The surface this nanobody covers on a universal stress protein from Streptomyces mirabilis is mostly loop. It includes a stretch running from a tryptophan through threonine, leucine and proline to alanine, and two other loops that each carry an aspartate. Neighbouring strands add a proline and two arginines.

Target sequence: MRAGELPEDERVPVVDGSPPSTAPYLPVVLGLDPDASADDLIGYAFGTAAVRSAPLHVVHPWTLPAGTLRPWRHRFPGTTVREHRVDGDPGPRLLEASARAGLLVVGRRTGRGPGRAARSLIRHAGCPVAVVPHD

Starting nanobody (VHH) sequence: QVQLQESGGGLVQAGGSLRLSCAASGRTSSIRAMGWFRQAPGKEREFVAAIGWIVDYTNYADSVKGRFTISRDNAKNTVYLQMNSLKPEDTAVYYCAALALTGSGREKNYWGQGTQVTVSS

Folding the sequences together gives this model.
């Protein structure tokens, strides 16, 4: 690595999976896991949905505190947001949603590769998958 | 293990009210959150409301906001759902849920047996 450069894999979302062939108006689907102190992940999903003028669907644990999304809804008031609260692994719901989605957004911890669930989504999803690093 | 027992379901006319209760027993010190889901015939189970057990927060499905209120009594290990302005589409089996830590430190959902709520038009 040259002096003054940082590894790009720590800071840049990676979009992978199915070939890009979807209309930009189709929903952006965000998957959150239970330890979702993941402002970078949520911000990426809201920002992408806003740029695409697409709705945002958020699949998250039923115990997610109500205030987690509130600042982002305020910051992006023109984005339609649907919440889908799940009582287990969000993977199956995310995979199902991907068939009619324009982008699936999931996280990975900075310094780690994508987990088993994210790798399964990349392999099987019906739309591109953005894997966003977060702390 | 956490065991959950619901009560308070029944038949009510549209516009009426019901209050559901759910008492937790067993390893109740491991509870982190409690809440309610519901399932109408032929539909998937859907979220209704949640309340934190340690961290103080509440969360509601959009379809029930302003009509339903979740509350808790930690001393009795009990969560309540006050359901006002009931509509026929609220008809469902209501399930109590708890999120609790296992002995290994993992989180697990526990479920009650359900209580029927029927709202007649």
């Amino acid at each position: 690595m040259r002096a003054g450069e940082l590894p790009e894999d720590e800071r840049v979302p990676v979009v992978d999976g199915s070939p890009p062939s979807t209309a930009p108006y189709l929903p952006v689907v965000l998957g959150l896991d239970p330890d979702a102190s993941a402002d970078d992940l949520i911000g990426y999903a809201f920002g992408t949905a806003a740029v695409r003028s697409a709705p945002l669907h958020v699949v998250h644990p039923w115990t997610l505190p109500a205030g987690t999304l509130r600042p982002w809804r305020h910051r992006f008031p023109g984005t339609t947001v649907r919440e889908h609260r799940v009582d287990g692994d969000p993977g199956p719901r995310l995979l199902e949603a991907s068939a009619r989605a324009g982008l699936l957004v999931v996280g990975r911890r900075t310094g780690r590769g994508p987990g088993r669930a994210a790798r399964s989504l990349i392999r099987h999803a019906g739309c591109p998958v953005a894997v966003v690093p977060h702390d | 293990q956490v065991q959950l027992q619901e009560s308070g379901g029944g038949l009510v006319q549209a516009g009426g009210s019901l209050r559901l209760s759910c008492a937790a027993s067993g390893r109740t010190s491991s509870i982190r959150a409690m809440g309610w889901f519901r399932q109408a015939p032929g539909k998937e189970r859907e979220f209704v409301a949640a309340i934190g057990w340690i961290v103080d927060y509440t969360n509601y499905a959009d379809s029930v906001k302003g009509r339903f209120t979740i509350s808790r009594d930690n001393a009795k290990n009990t969560v309540y759902l006050q359901m006002n302005s009931l509509k026929p589409e609220d008809t469902a089996v209501y399930y109590c849920a708890a999120l609790a830590l296992t002995g290994s430190g993992r989180e697990k959902n526990y479920w009650g047996q359900g209580t029927q709520v029927t709202v007649s038009s």

Numbering runs sequentially along each chain, with no antibody scheme applied. The target's loop residues at the site are P34, D35, W62 through A66, D87 and G88, and its strand residues are P61, R85 and R109. None of these binders was made or assayed, and all structures and binding effects are predictions. Each candidate was compared with the parent sequence, meaning the best design up to that point.

## Candidate 1: Y57->N

Y57->N replaced a CDR2 tyrosine with a small amide. The starting design could not be placed reliably on the target, so the tyrosine's partners were unknown. In a word, the prediction was worse. The variant had no dependable placement either, leaving no contacts to explain the drop.

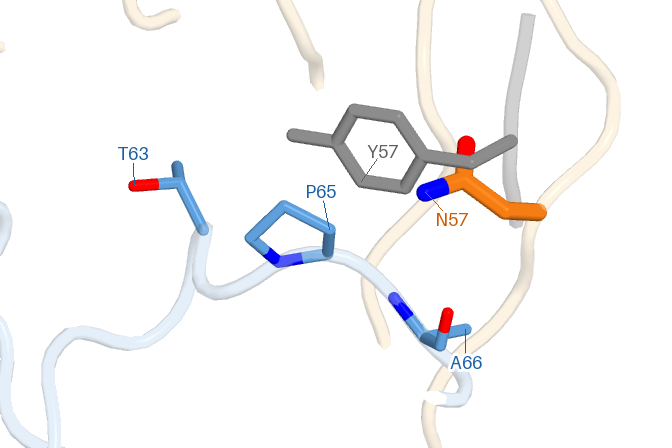
Binder mutation Y57->N, with the old side chain in gray, the new one in orange, and target T63, P65 and A66 in blue. Only one of the repeated predictions is pictured each time, with dashes for its possible hydrogen bonds; the text follows the consensus of the predictions, so the two can differ.

## Candidate 2: N109->Y

N109->Y put a large aromatic ring in place of a CDR3 asparagine whose contacts were likewise undefined. The substitution reduced predicted affinity for the target. The binding mode stayed uncertain, so I could not tell whether the added bulk or the missing amide mattered.

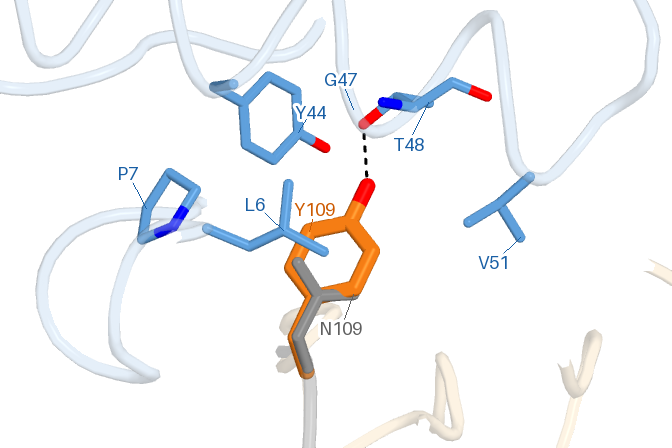
N109->Y with target L6, P7, Y44, G47, T48 and V51, the old binder overlaid on the new pose.

## Candidate 3: A33->E

A33->E gave a CDR1 alanine, with no assignable partner, a longer and negatively charged side chain. I'd call it a loser for predicted binding. No trustworthy complex emerged, and either size or charge could have been responsible.

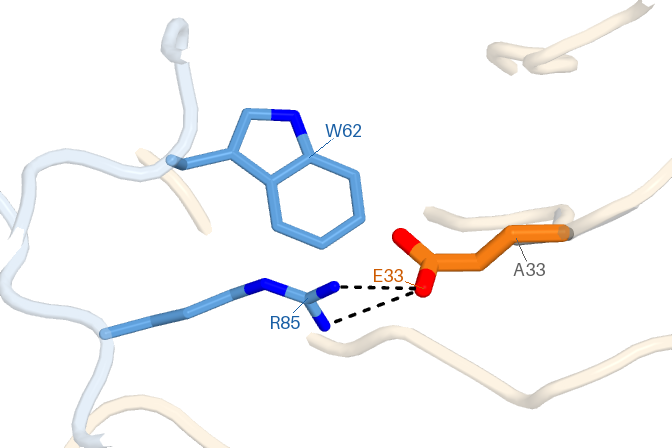
A33->E with target W62 and R85, the old binder overlaid on the new pose.

## Candidate 4: G35->E

G35->E added an acidic side chain at the end of CDR1, where the glycine had no established target contact. Checked in silico, it looked like a downgrade. The placement remained unresolved. This position usually faces a crowded part of the nanobody fold, so glutamate may simply have lacked room.

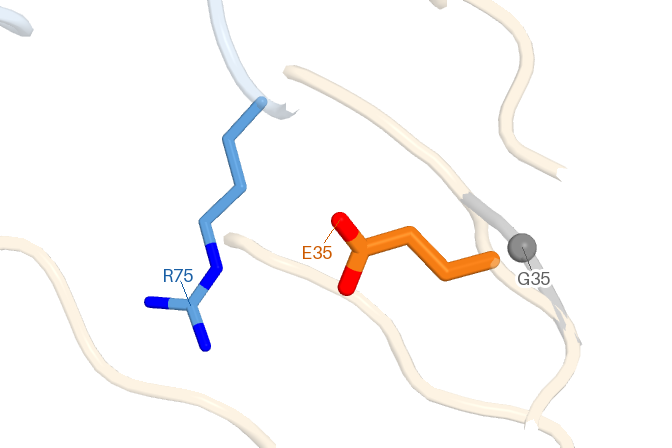
G35->E with target R75, the old binder overlaid on the new pose.

## Candidate 5: A33->I

A33->I swapped the CDR1 alanine, still without known partners, for a branched hydrophobic residue. Predicted target engagement was reduced relative to the parent sequence. There were again no reliable contacts to read, but since charged and nonpolar replacements both fared worse, size seemed the likelier problem.

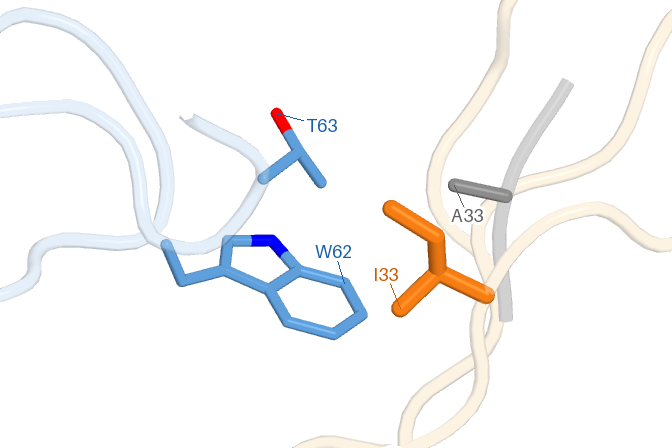
A33->I with target W62 and T63.

## Candidate 6: L101->R

L101->R replaced a CDR3 leucine of undetermined contacts with a long, positively charged side chain. If I had to sum up the prediction in a word, it would be better. The nanobody now took a defined position on the target, although R101 itself made no consistent contact, so the gain had no direct explanation. Arginine may have suited an exposed loop position more than leucine did. The mutation was carried forward.

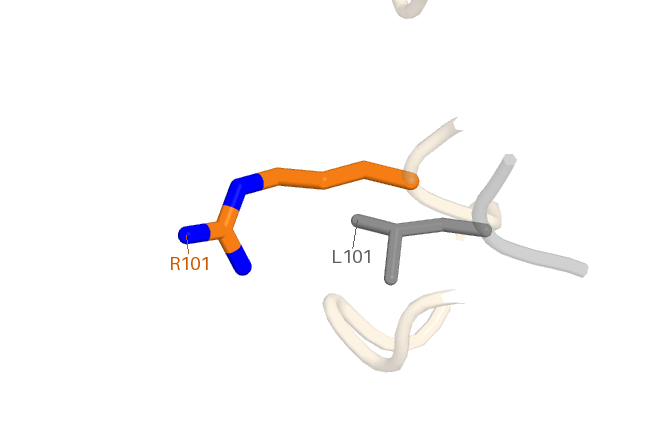
L101->R, with no target residue near enough to be drawn.

## Candidate 7: Y57->H

Y57->H changed a tyrosine that, in the new parent sequence, hydrogen bonded to the backbone of target T63 and lay against P65. The substitution lowered predicted affinity. With histidine, the complex lost its defined arrangement. Aromatic faces pair well with proline rings, and the smaller, more polar imidazole was probably a poorer partner for P65.

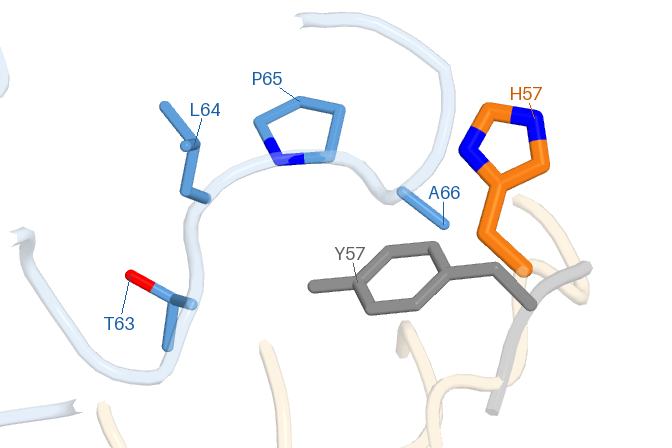
Y57->H with target T63, L64, P65 and A66.

## Candidate 8: E107->W

E107->W put a broad indole ring in place of a CDR3 glutamate that had no lasting contact with the target. I'd call it a winner for predicted binding, by a wide margin. W107 settled against target P34 and D35. Elsewhere, binder L99 reached target P34, and binder N59 gained contact with P65 and a hydrogen bond to the A66 backbone. A salt bridge between binder E44 and target R93 disappeared.

The likely benefit was a flat surface to cover the proline, perhaps helped by removing a negative charge near target D35. W107 joined R101 in the parent sequence.

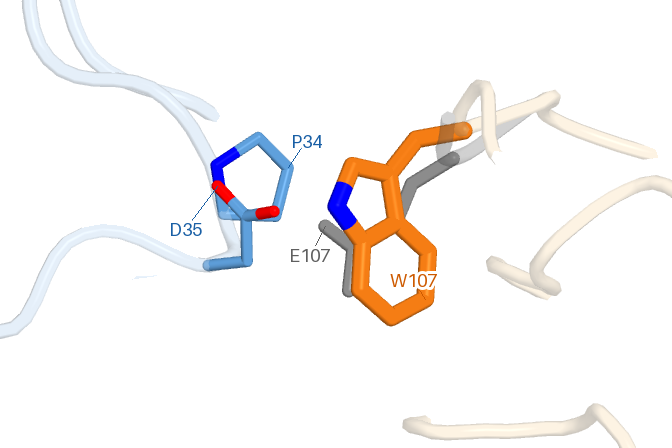
E107->W with target P34 and D35, the old binder overlaid on the new pose.

## Candidate 9: Y57->W

Y57->W enlarged the CDR2 ring that rested on target T63 and P65 and hydrogen bonded to the T63 backbone. In silico, this came out as a downgrade. Tryptophan still touched both residues but made no hydrogen bond. Ring shape changed along with that bond, and I suspect the bulkier indole fitted this stretch of loop less neatly.

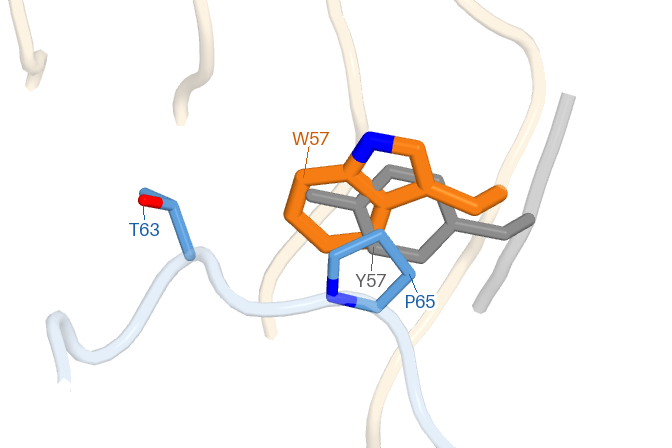
Y57->W with target T63 and P65.

## Candidate 10: L99->Q

L99->Q introduced a polar amide where a CDR3 leucine sat against target P34 and T63. Modelled target engagement improved relative to the parent sequence. Glutamine kept both contacts and added a hydrogen bond to T63, while binder R106 was no longer close to the similarly charged target R116. Threonine offers both a methyl and a hydroxyl, so a partner able to pack and hydrogen bond probably suited it better. Q99 was kept alongside R101 and W107.

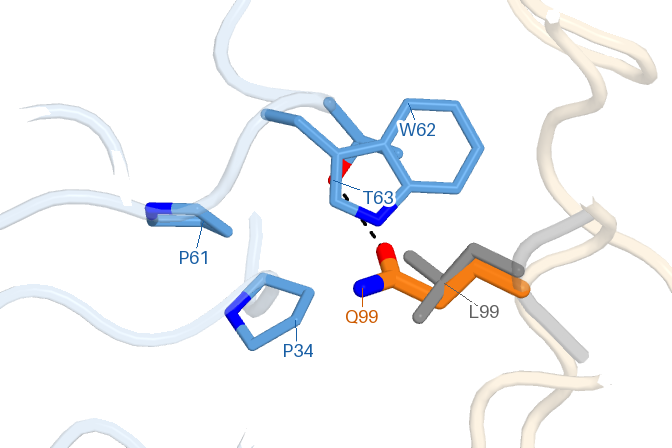
L99->Q with target P34, P61, W62 and T63.

## Candidate 11: Y57->I

Y57->I exchanged the tyrosine spanning target T63 and P65, and bonded to the T63 backbone, for a branched aliphatic residue. The predicted result was far worse. Isoleucine held on to P65 alone. Nearby, binder N59 lost its P65 contact and its hydrogen bonds to the backbones of target W62 and A66. I inferred that a flat ring at 57 helped seat CDR2 along the loop in a way that hydrophobicity alone could not.

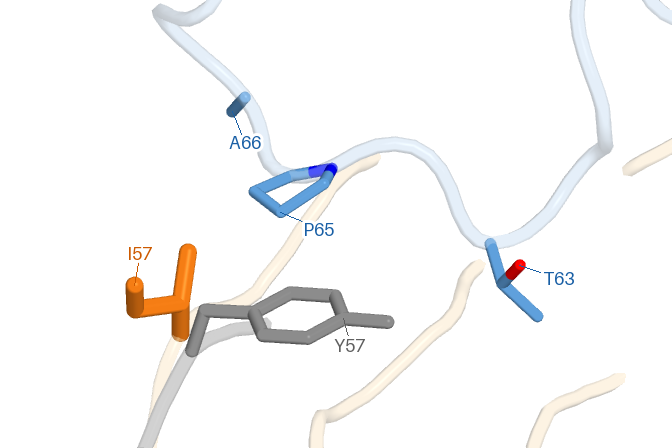
Y57->I with target T63, P65 and A66.

## Candidate 12: N109->A

N109->A removed a CDR3 amide that hydrogen bonded to target W62 and to the backbone of D87. The substitution sharply reduced predicted affinity. The nanobody could no longer be positioned with confidence. A methyl group can make neither bond, which suggested that the asparagine anchored the binder by bridging two target loops.

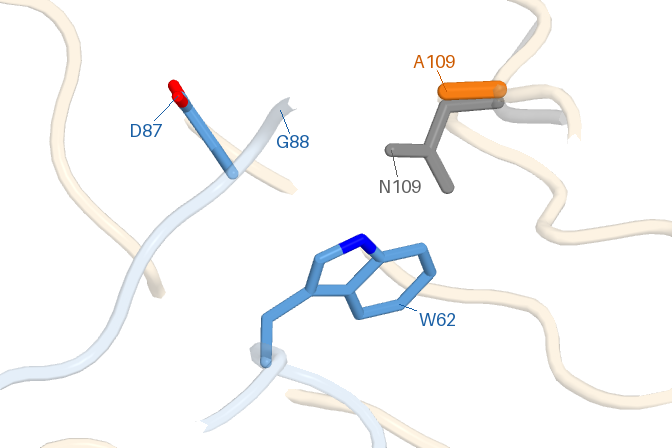
N109->A with target W62, D87 and G88, the variant overlaid on the earlier design's pose.

## Candidate 13: S104->P

S104->P placed a rigid proline at a CDR3 serine that had no persistent target partner. I'd call it neutral for predicted binding. The proline only grazed target R112. Binder R101 lost its salt bridge to target D35 but also moved clear of the positive target R109, and binder W107 lost a hydrogen bond to D35. These changes may have offset each other, or each may have mattered little. The parent sequence kept its serine.

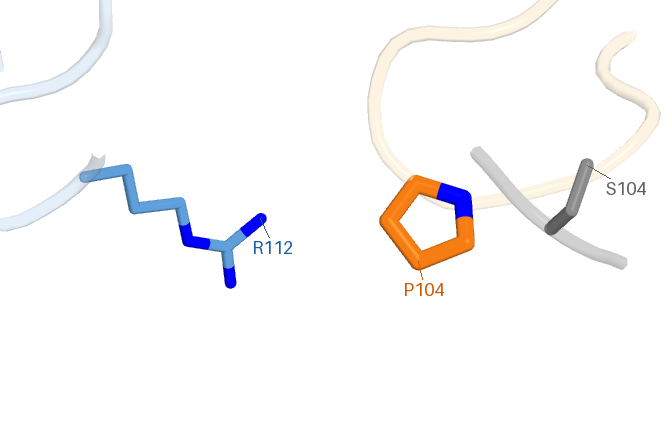
S104->P with target R112, the old binder overlaid on the new pose.

## Candidate 14: M34->L

M34->L replaced a flexible CDR1 methionine that just brushed target W62. Checked computationally, it looked like a step down. Leucine touched W62 just as lightly, but other contacts shifted. Binder R32 gained packing and a backbone hydrogen bond with target P34, whereas binder Y57 lost its packing against T63, and N59 lost both its W62 backbone bond and its P65 contact. Position 34 usually points into the nanobody core, so branching there may have nudged the loops out of register.

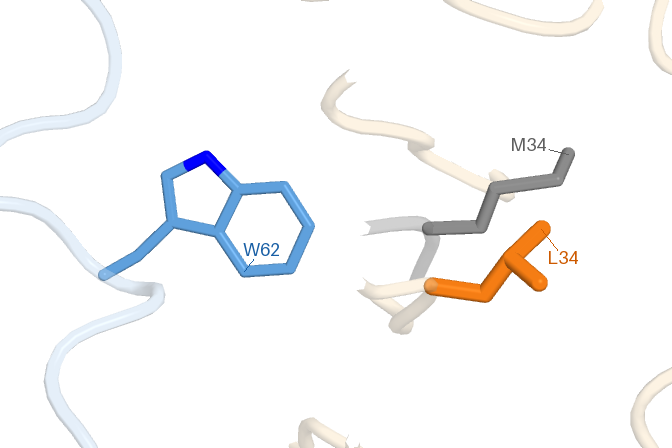
M34->L with target W62.

## Candidate 15: Y57->F

Y57->F removed only the hydroxyl from the tyrosine that bonded to the target T63 backbone and lay across T63 and P65. Predicted target engagement was comparable to that of the parent sequence. Phenylalanine kept both packing contacts without the hydrogen bond, and binder W107 also lost its bond to target D35. Set beside the asparagine, histidine, tryptophan and isoleucine variants, this pointed to the six-membered aromatic ring as the important feature and the hydroxyl as dispensable. Tyrosine stayed in the parent sequence.

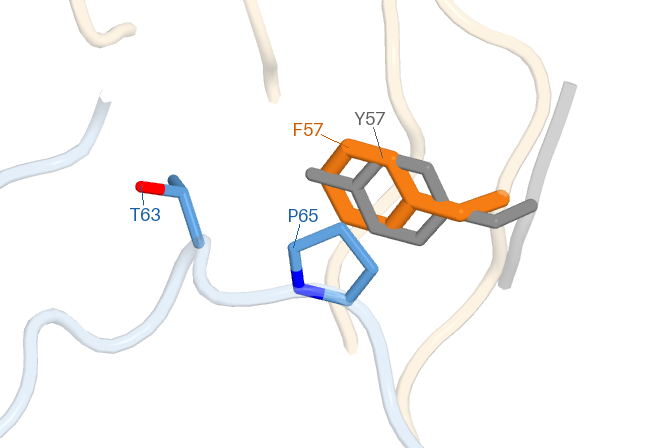
Y57->F with target T63 and P65.

## Candidate 16: A33->N

A33->N put an amide where the alanine's methyl group met target T63. To sum up the prediction, it was much worse. The variant had no well-defined position on the target. With acidic, hydrophobic and neutral polar replacements all losing to alanine, albeit in two different backgrounds, the simplest reading was that there was little room here.

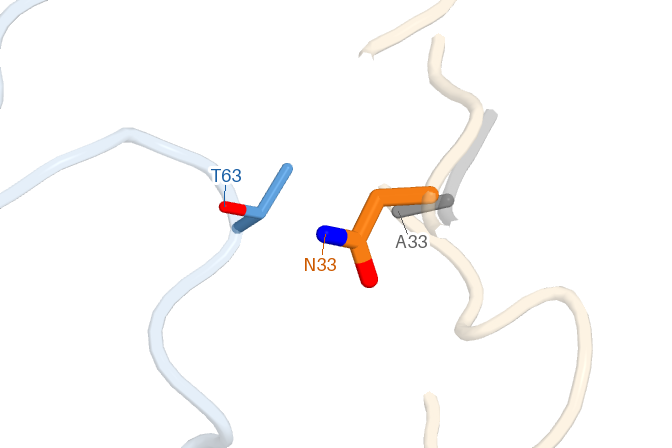
A33->N with target T63, the variant overlaid on the earlier design's pose.

## Candidate 17: A50->I

A50->I added hydrophobic bulk to a CDR2 alanine in contact with target W62. The substitution greatly weakened predicted affinity. No reliable arrangement of the complex remained. Alanine probably left space for the target's indole ring, and isoleucine would have intruded on it.

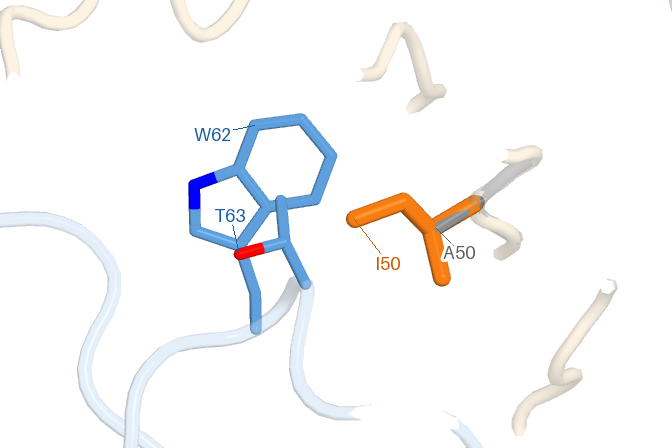
A50->I with target W62 and T63, the variant overlaid on the earlier design's pose.

## The resulting design and what the target favors

The best design was candidate 10, carrying L99->Q, L101->R and E107->W, all in CDR3. Its predicted binding was far better than that of the starting design, and its interface was modelled with confidence.

Final sequence: QVQLQESGGGLVQAGGSLRLSCAASGRTSSIRAMGWFRQAPGKEREFVAAIGWIVDYTNYADSVKGRFTISRDNAKNTVYLQMNSLKPEDTAVYYCAAQARTGSGRWKNYWGQGTQVTVSS

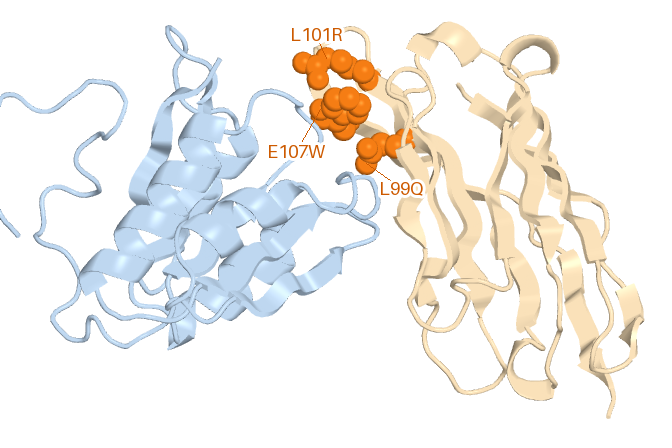
The whole final complex, with the target in pale blue, the binder in pale orange and the side chains that differ from the start as orange spheres.

The predictions favored a binder that made room for target W62 and surrounded it. Binder F37, F47, A50 and A97 lay against that tryptophan, while the amide of binder N109 linked it to the D87 backbone. The framework also engaged target D87 through F37, W111 and a salt bridge from R45, and target R85 through F47. Those framework residues and A97 were never varied, so their importance rests on modelled contacts alone.

Along target T63 to A66, the preferred binder residues were a small alanine at 33, a tyrosine or phenylalanine at 57, and a glutamine at 99 that could both pack and hydrogen bond. Binder N59, also never varied, bonded to the backbones of target W62, L64 and A66. At target P34 and D35, the predictions strongly favored tryptophan over glutamate at binder position 107. Arginine was preferred to leucine at 101, though its salt bridge to D35 appeared only later and could be lost without evident net cost.

The changes to avoid, on these predictions, are larger side chains at binder positions 33 and 50, glutamate at 35, leucine at 34, loss of the asparagine at 109, and departures from a single six-membered aromatic ring at 57.